# Designing a nanobody against a putative bacterial GIY-YIG superfamily endonuclease

Target endonuclease: MKYVYILESLDSEHFYVGITDDLRARLAKHNAGEVPHTSKFGPWRIRTYFAFDDAARAVAFERYLKSGSGRAFAKKHF

Starting nanobody, numbered sequentially: EVQLVESGGGLVQPGGSLRLSCAASGFTLSDYLTSWVRQAPGKGLEWIGRISKRGSTRYNPSLKSLVTISRDNSKNTLYLQMNSLRAEDTATYYCARVDSGPWISDDDTEIWGQGTTVTVSS

The predicted pose of the binder on its target:
């Protein structure tokens, strides 16, 4: 199972899209400061996640959410 | 060139206070969100807090009572005031500029200072 997730920072001003096999472990890594790009903010919480049984579809969805149209979609619906 | 330089670190006794500075050059601090982050020996990075473009501050809840972030726009300098220091506050302290909009990307340019080391020891 692959998860595409959206993190939200404490101040609700920043978001991060990622993909992982283990949501709990990955969130802990962000909050432990082991991911440099997200360590400039925190603490993080999972705002939304999507589970996929097809890894290729998960990767494609992550790519979409990182695009301008995907971000507009996420802003409207999540 | 764009640069952040931290200063004001050193040895301080438990219970003491210290103010760190972060001087920016090559850009105007009030055009960016900036953060203070620290790293204790052998540990990951710990977010301390941030100051927004307009000067609003937010802090890590575990540190909120011990730290204050401020900015002097006329000196283009960011400050971190720390009080009631303890041995666990021993760390290298960094300031960082946020270049991204609300969506963080792994491809973002990272602007960090070199760090200033604070040692809390009797």
């Amino acid at each position: 199972m692959k998860y595409v997730y959206i993190l939200e920072s404490l101040d609700s001003e920043h978001f991060y899209v990622g993909i992982t096999d283990d949501l709990r472990a990955r969130l802990a890594k962000h909050n432990a400061g082991e991911v440099p790009h997200t360590s400039k903010f925190g603490p993080w919480r999972i705002r939304t996640y999507f589970a996929f049984d097809d890894a290729a579809r998960a990767v494609a969805f992550e790519r979409y959410l990182k695009s301008g149209s995907g971000r507009a979609f996420a802003k409207k619906h999540f | 060139e764009v640069q952040l330089v931290e200063s004001g670190g050193g040895l301080v006794q438990p219970g003491g206070s210290l103010r760190l500075s972060c001087a920016a050059s090559g850009f105007t601090l009030s055009d960016y969100l900036t953060s203070w982050v620290r790293q204790a020996p052998g540990k990951g990075l710990e977010w301390i807090g941030r100051i927004s473009k307009r000067g609003s501050t937010r802090y890590n809840p575990s540190l909120k009572s011990l730290v204050t972030i401020s900015r002097d726009n006329s000196k283009n300098t960011l400050y971190l005031q720390m009080n009631s220091l303890r041995a666990e506050d021993t760390a290298t302290y960094y300031c960082a500029r946020v270049d991204s909009g609300p969506w963080i990307s792994d491809d973002d340019t990272e602007i960090w200072g070199q760090g200033t080391t604070v040692t809390v020891s009797s």

All structures and binding effects here are computed predictions, plausible but unmeasured.

## Design 1: I104->V

What happens when this CDR3 side chain loses a carbon?

Result: The modelled interaction gets stronger, making this the working design. Valine keeps isoleucine's contacts with target H14, Y16 and F41 and its backbone hydrogen bond to target F15. It stops touching target H37, and binder L33 leaves target F41, so the gain may reflect an easier fit.

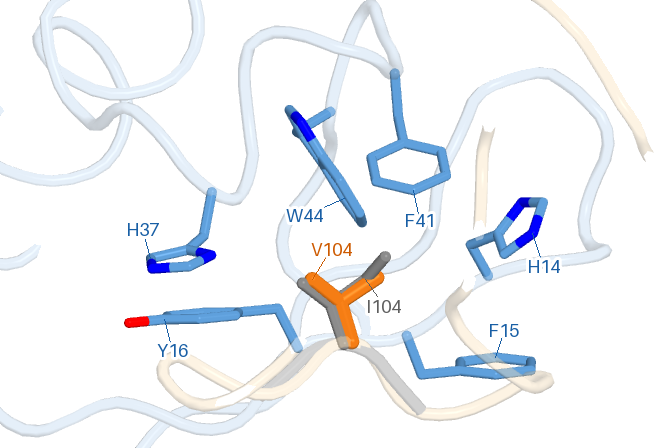
I104->V beside target F15, Y16 and H37, with the old side chain gray, the new orange and target residues blue. Only one of the repeated predictions is pictured each time, with dashes for its possible hydrogen bonds; the text follows the consensus of the predictions, so the two can differ.

## Design 2: V98->I

What does an extra carbon do earlier in CDR3?

Result: It strengthens the modelled interaction and is kept. Valine rests against target F41, while isoleucine also reaches target K40, probably covering more nonpolar surface.

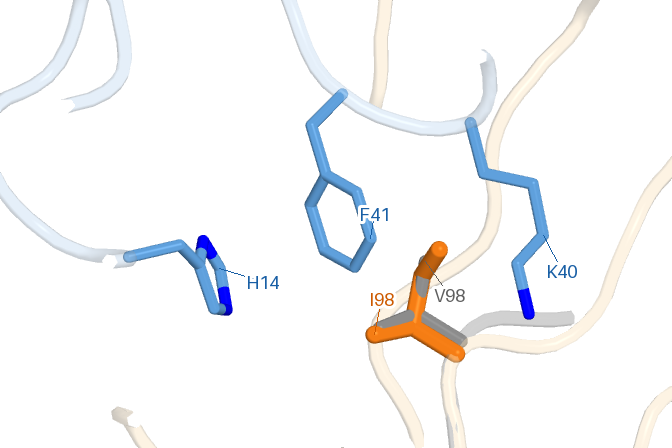
V98->I with target H14, K40 and F41.

## Design 3: R97->K + S105->N

Do two conservative CDR3 substitutions matter?

Result: The modelled interaction gets much weaker, and both are dropped. Binder R97 only grazed target K40, as binder S105 did target H37. Those contacts do not explain the loss, and the variant cannot be placed reliably.

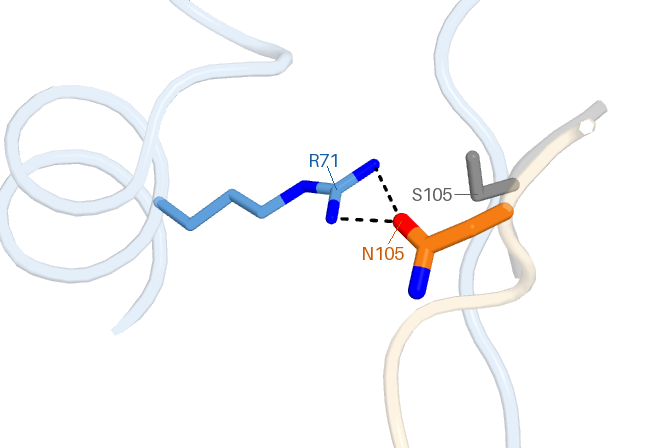
S105->N with target R71.

## Design 4: S52->G + E110->D

What follows from trimming side chains in CDR2 and CDR3?

Result: A far weaker modelled interaction leaves the working design unchanged. Binder S52 had no stable contact, but E110 hydrogen-bonded to target H37 and formed a salt bridge with target K40. Aspartate may fall short of them, though the pose is uncertain and glycine could also loosen CDR2.

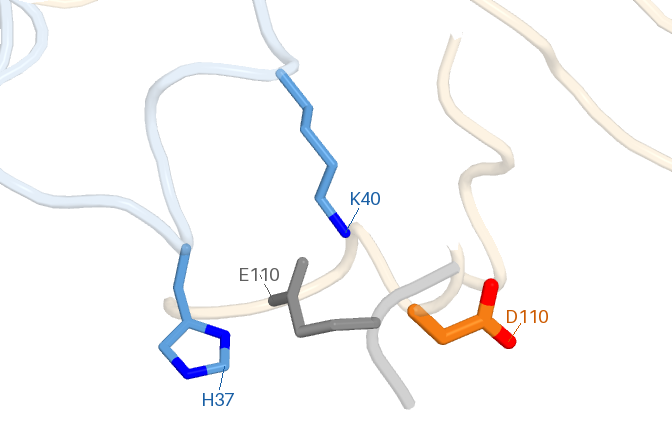
E110->D overlaid on the earlier pose, with target H37 and K40.

## Design 5: A96->E

How does an acid fare at the base of CDR3?

Result: The modelled interaction weakens sharply, so alanine stays. It sits against target K40, where glutamate may lack room despite its complementary charge. No dependable pose confirms this.

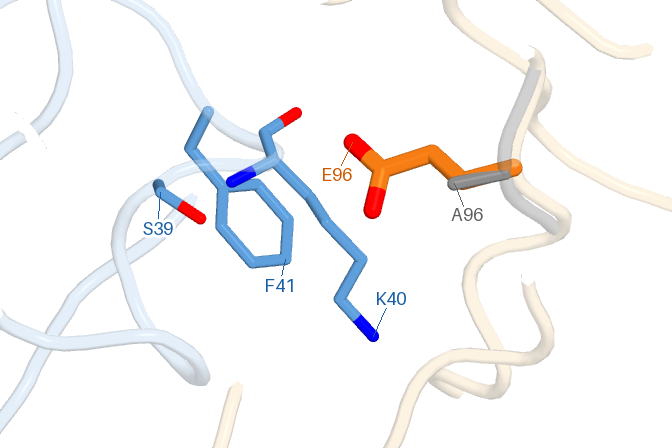
A96->E overlaid on the earlier pose, with target S39, K40 and F41.

## Design 6: V104->I

What if isoleucine returns, now alongside binder I98?

Result: The modelled interaction becomes much weaker, and valine stays. Isoleucine adds contacts with target H37 and W44, but binder E110 loses its salt bridge to target K40. The extra bulk may disturb neighboring interactions.

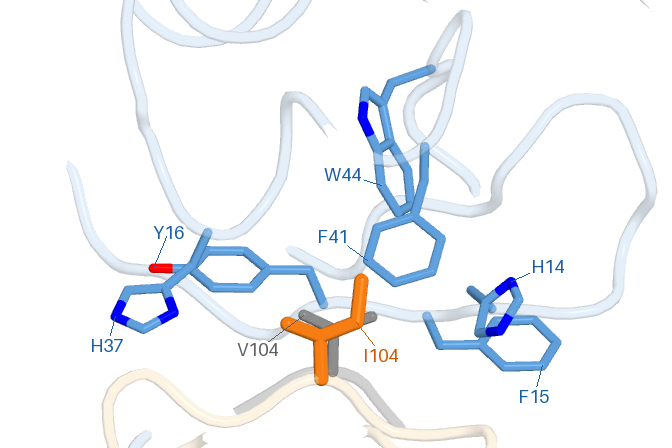
V104->I with target H37, F41 and W44.

## Design 7: R58->F + S105->R

What if CDR2 gains a ring and CDR3 a positive charge?

Result: The modelled interaction gets stronger, and both substitutions carry forward. Binder F58 keeps arginine's contact with target D11 and adds target L10, a suitably hydrophobic partner. Binder S100 also gains contact with target F41. Where serine brushed target H37, R105 lies near the like-charged target R71. The ring seems the likelier contributor, but neither substitution is tested alone.

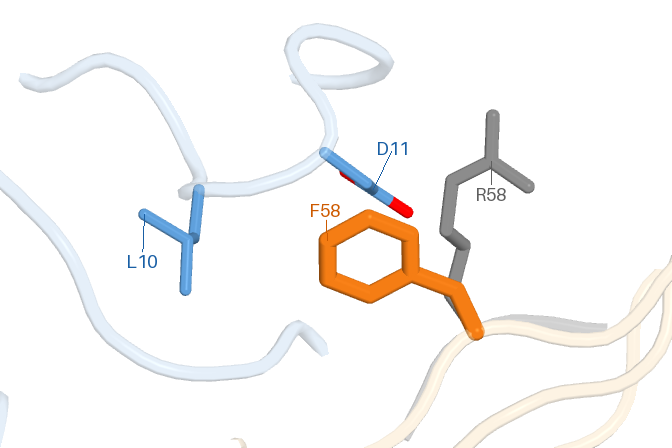
R58->F with target L10 and D11.

## Design 8: P102->M + W103->F

How does CDR3 respond to a flexible side chain beside a smaller aromatic?

Result: The modelled interaction is about unchanged, and neither is adopted. Methionine keeps proline's backbone hydrogen bond to target F15 and adds packing against target F15 and K75. Phenylalanine retains target F15, R71 and A74 but loses tryptophan's reach to I6 and V17. Gain and loss may cancel.

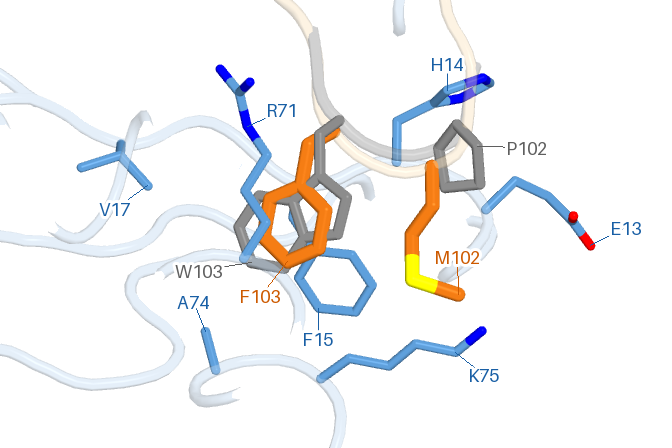
P102->M + W103->F with target F15, V17 and K75.

## Design 9: T34->V + P102->F

What about valine in CDR1 with another aromatic in CDR3?

Result: Together they strengthen the modelled interaction and join the working design. Binder F102 preserves the backbone bond and adds packing against target F15 and K75. Binder W103 gains contact with target K75 and a hydrogen bond to target R71's backbone. Elsewhere, binder S35 settles against target K40, while binder D106 loses its backbone bond to target H37.

The added packing plausibly helps. Binder position 34 makes no lasting contact before or after, but could contribute indirectly.

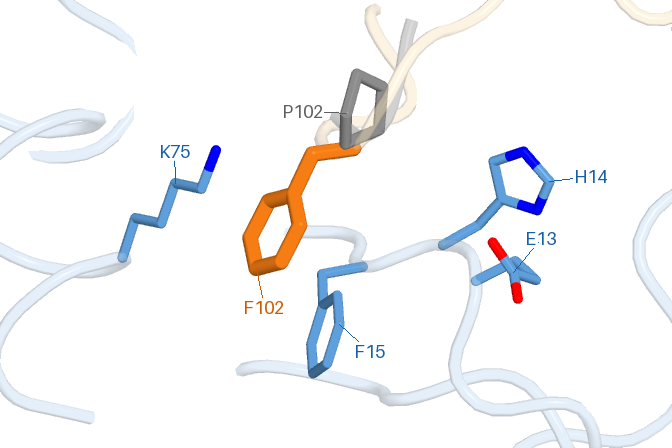
P102->F with target F15 and K75.

## Design 10: A96->E + S100->Y

What comes of enlarging two small CDR3 residues?

Result: The modelled interaction is far weaker, and the pair is discarded. Binder A96 touched target K40, and binder S100 touched target F41. Without a trustworthy pose, crowding is only an inference, though glutamate alone already caused a large loss.

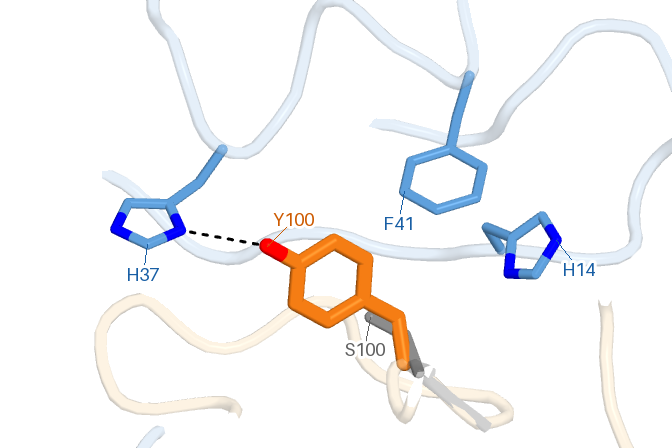
S100->Y with target H14, H37 and F41.

## Design 11: W103->L + R105->K

Can smaller CDR3 residues of similar character serve?

Result: They weaken the modelled interaction greatly and are dropped. Binder W103 spanned target I6, F15, V17, R71, A74 and K75, a surface leucine probably cannot cover. Binder R105 lay against target R71 and made a backbone hydrogen bond to target H37. The new pose is unresolved, and either substitution could matter.

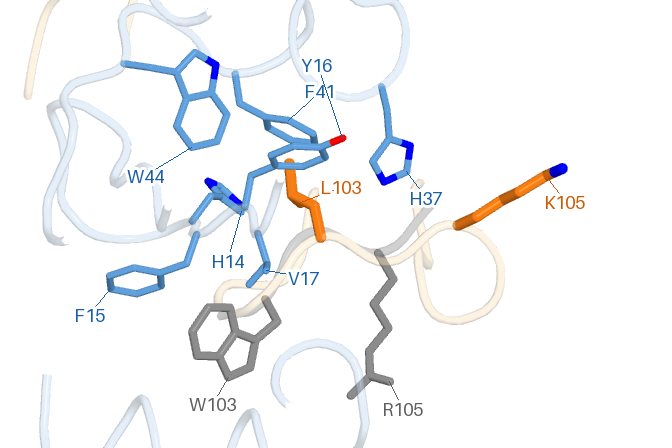
W103->L + R105->K with target F15, V17 and H37.

## Design 12: D108->Y

What if a CDR3 acid becomes aromatic?

Result: The modelled interaction gets much weaker, so aspartate remains. It only skimmed target H37, and the variant has no reliable placement, leaving the loss unexplained.

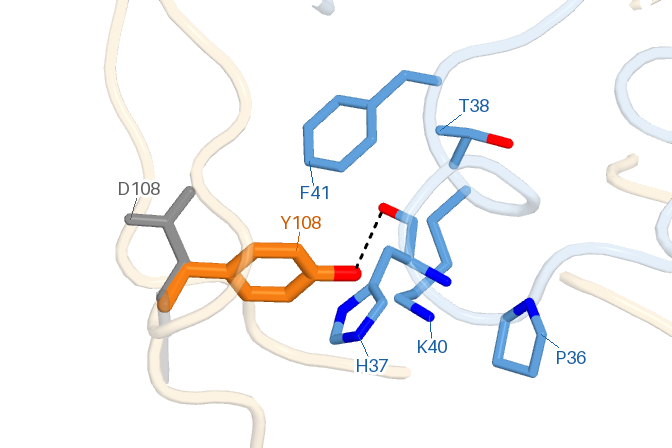
D108->Y with target P36, H37 and K40.

## Design 13: F58->Y

What does a hydroxyl on the CDR2 ring change?

Result: It makes the modelled interaction much weaker and is not kept. Tyrosine still touches target D11 but loses L10. Binder S35 and I98 also stop packing against target K40, and binder V104 leaves target H14. Accommodating the polar group may shift the whole binder.

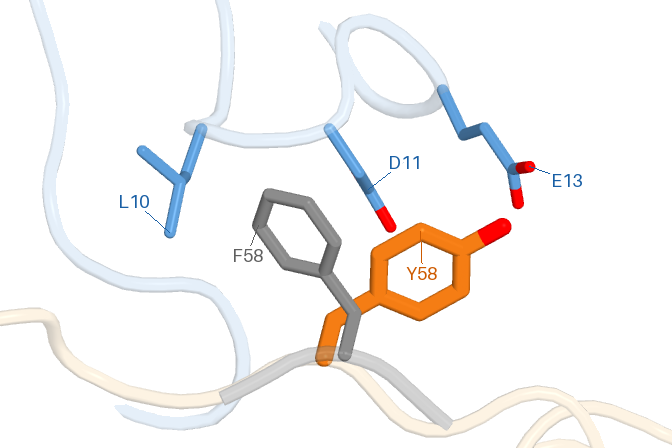
F58->Y with target L10, D11 and E13.

## Design 14: F102->M + W103->V

How do nonaromatic hydrophobic residues compare with these CDR3 rings?

Result: The modelled interaction weakens steeply, and the rings stay. Both packed against target F15 and K75, while their replacements yield no credible pose. Methionine appeared without net loss in design 8, so suspicion falls mainly on the small valine.

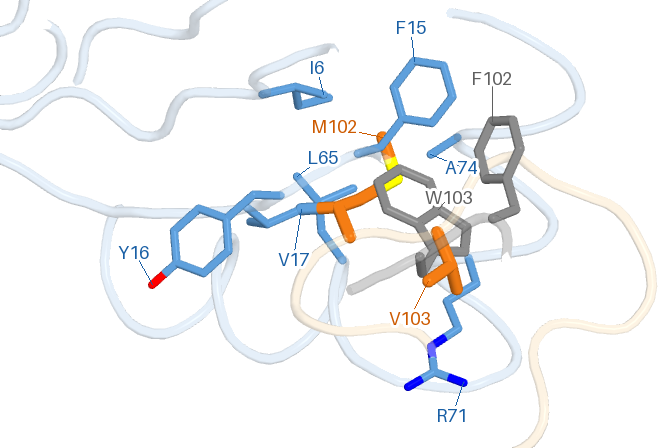
F102->M + W103->V with target I6, F15 and V17.

## Design 15: F58->Y + V104->I

How do these CDR2 and CDR3 substitutions behave together?

Result: The pair gives a much weaker modelled interaction and is set aside. Binder F58 met target L10 and D11, and binder V104 met target H14, Y16 and F41. The new contacts are uncertain, but each substitution was already costly alone.

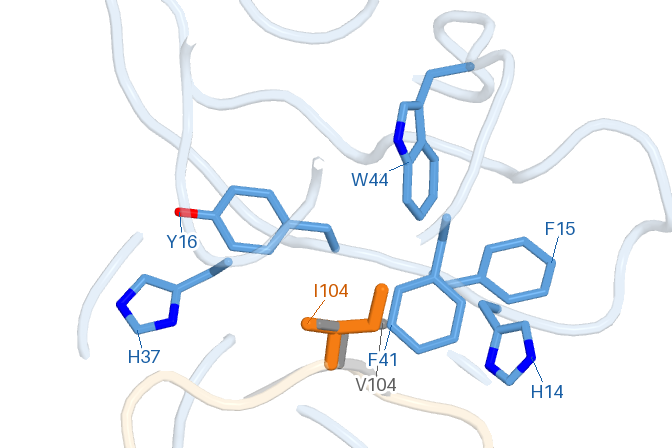
V104->I with target H14, Y16 and F41.

## Design 16: W103->E + V104->M

What do an acid and a longer hydrophobic side chain do in mid-CDR3?

Result: The modelled interaction becomes far weaker, and neither carries forward. Glutamate would put charge where tryptophan covered nonpolar target I6, F15 and V17. Methionine might overfill valine's site by target Y16 and F41. No reliable pose separates these possibilities.

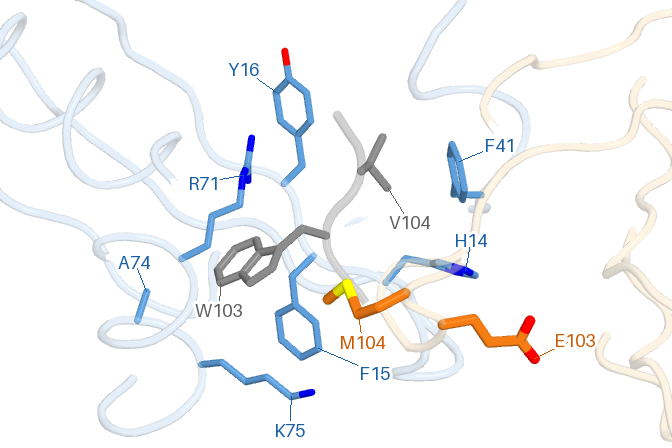
W103->E + V104->M overlaid on the earlier pose, with target F15, Y16 and R71.

## Design 17: W103->G + E110->D

What if one CDR3 side chain is removed and another shortened?

Result: This greatly weakens the modelled interaction, so the working design stands. Glycine cannot supply tryptophan's packing around target F15, and aspartate may miss target H37 and K40. Both explanations are tentative because the variant's placement is uncertain.

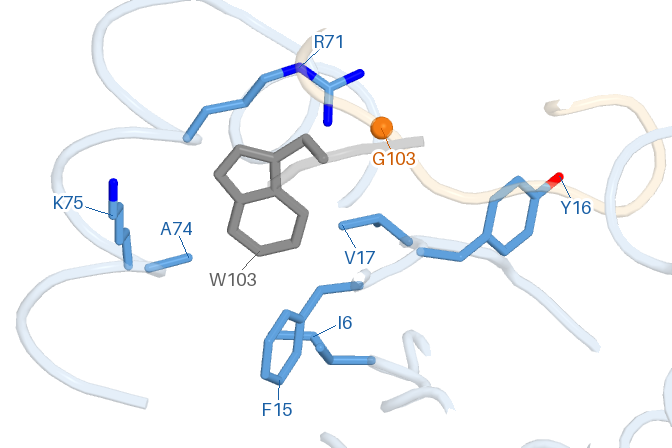
W103->G overlaid on the earlier pose, with target I6, F15 and V17.

## T34->V + R58->F + V98->I + P102->F + I104->V + S105->R

Design 9 is the best overall, with a confidently predicted interface and a much stronger modelled interaction than the starting nanobody.

Final sequence: EVQLVESGGGLVQPGGSLRLSCAASGFTLSDYLVSWVRQAPGKGLEWIGRISKRGSTFYNPSLKSLVTISRDNSKNTLYLQMNSLRAEDTATYYCARIDSGFWVRDDDTEIWGQGTTVTVSS

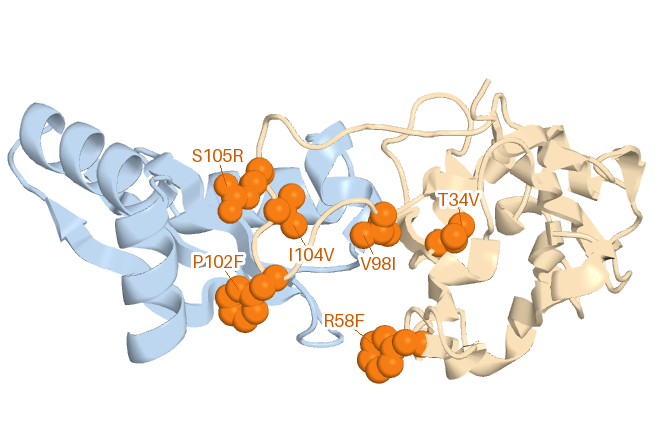
The final complex, with the target pale blue, the binder pale orange and substituted side chains as orange spheres.

## What this target wants from a binder

The predictions favor a hydrophobic CDR3 segment around target F15, held by backbone hydrogen bonds from binder positions 102 and 104. The preferred combination is phenylalanine at 102, tryptophan at 103 reaching target I6 and V17, and compact valine at 104.

Around target K40 and F41, they favor small binder A96, hydrophobic I98, and E110, long enough to reach both target H37 and K40. In CDR2, binder F58 suits target L10. Binder framework residues L45 and W47 add packing and hydrogen bonds, and binder R50 and D106 form salt bridges with target D11 and K66 respectively, though none of these is varied.

The predictions argue against a nonaromatic residue at binder position 103, extra bulk at 104, glutamate at 96 and tyrosine at 58 or 108. Shortening binder E110 also looks risky, as does R97->K + S105->N, although that evidence comes only from paired substitutions.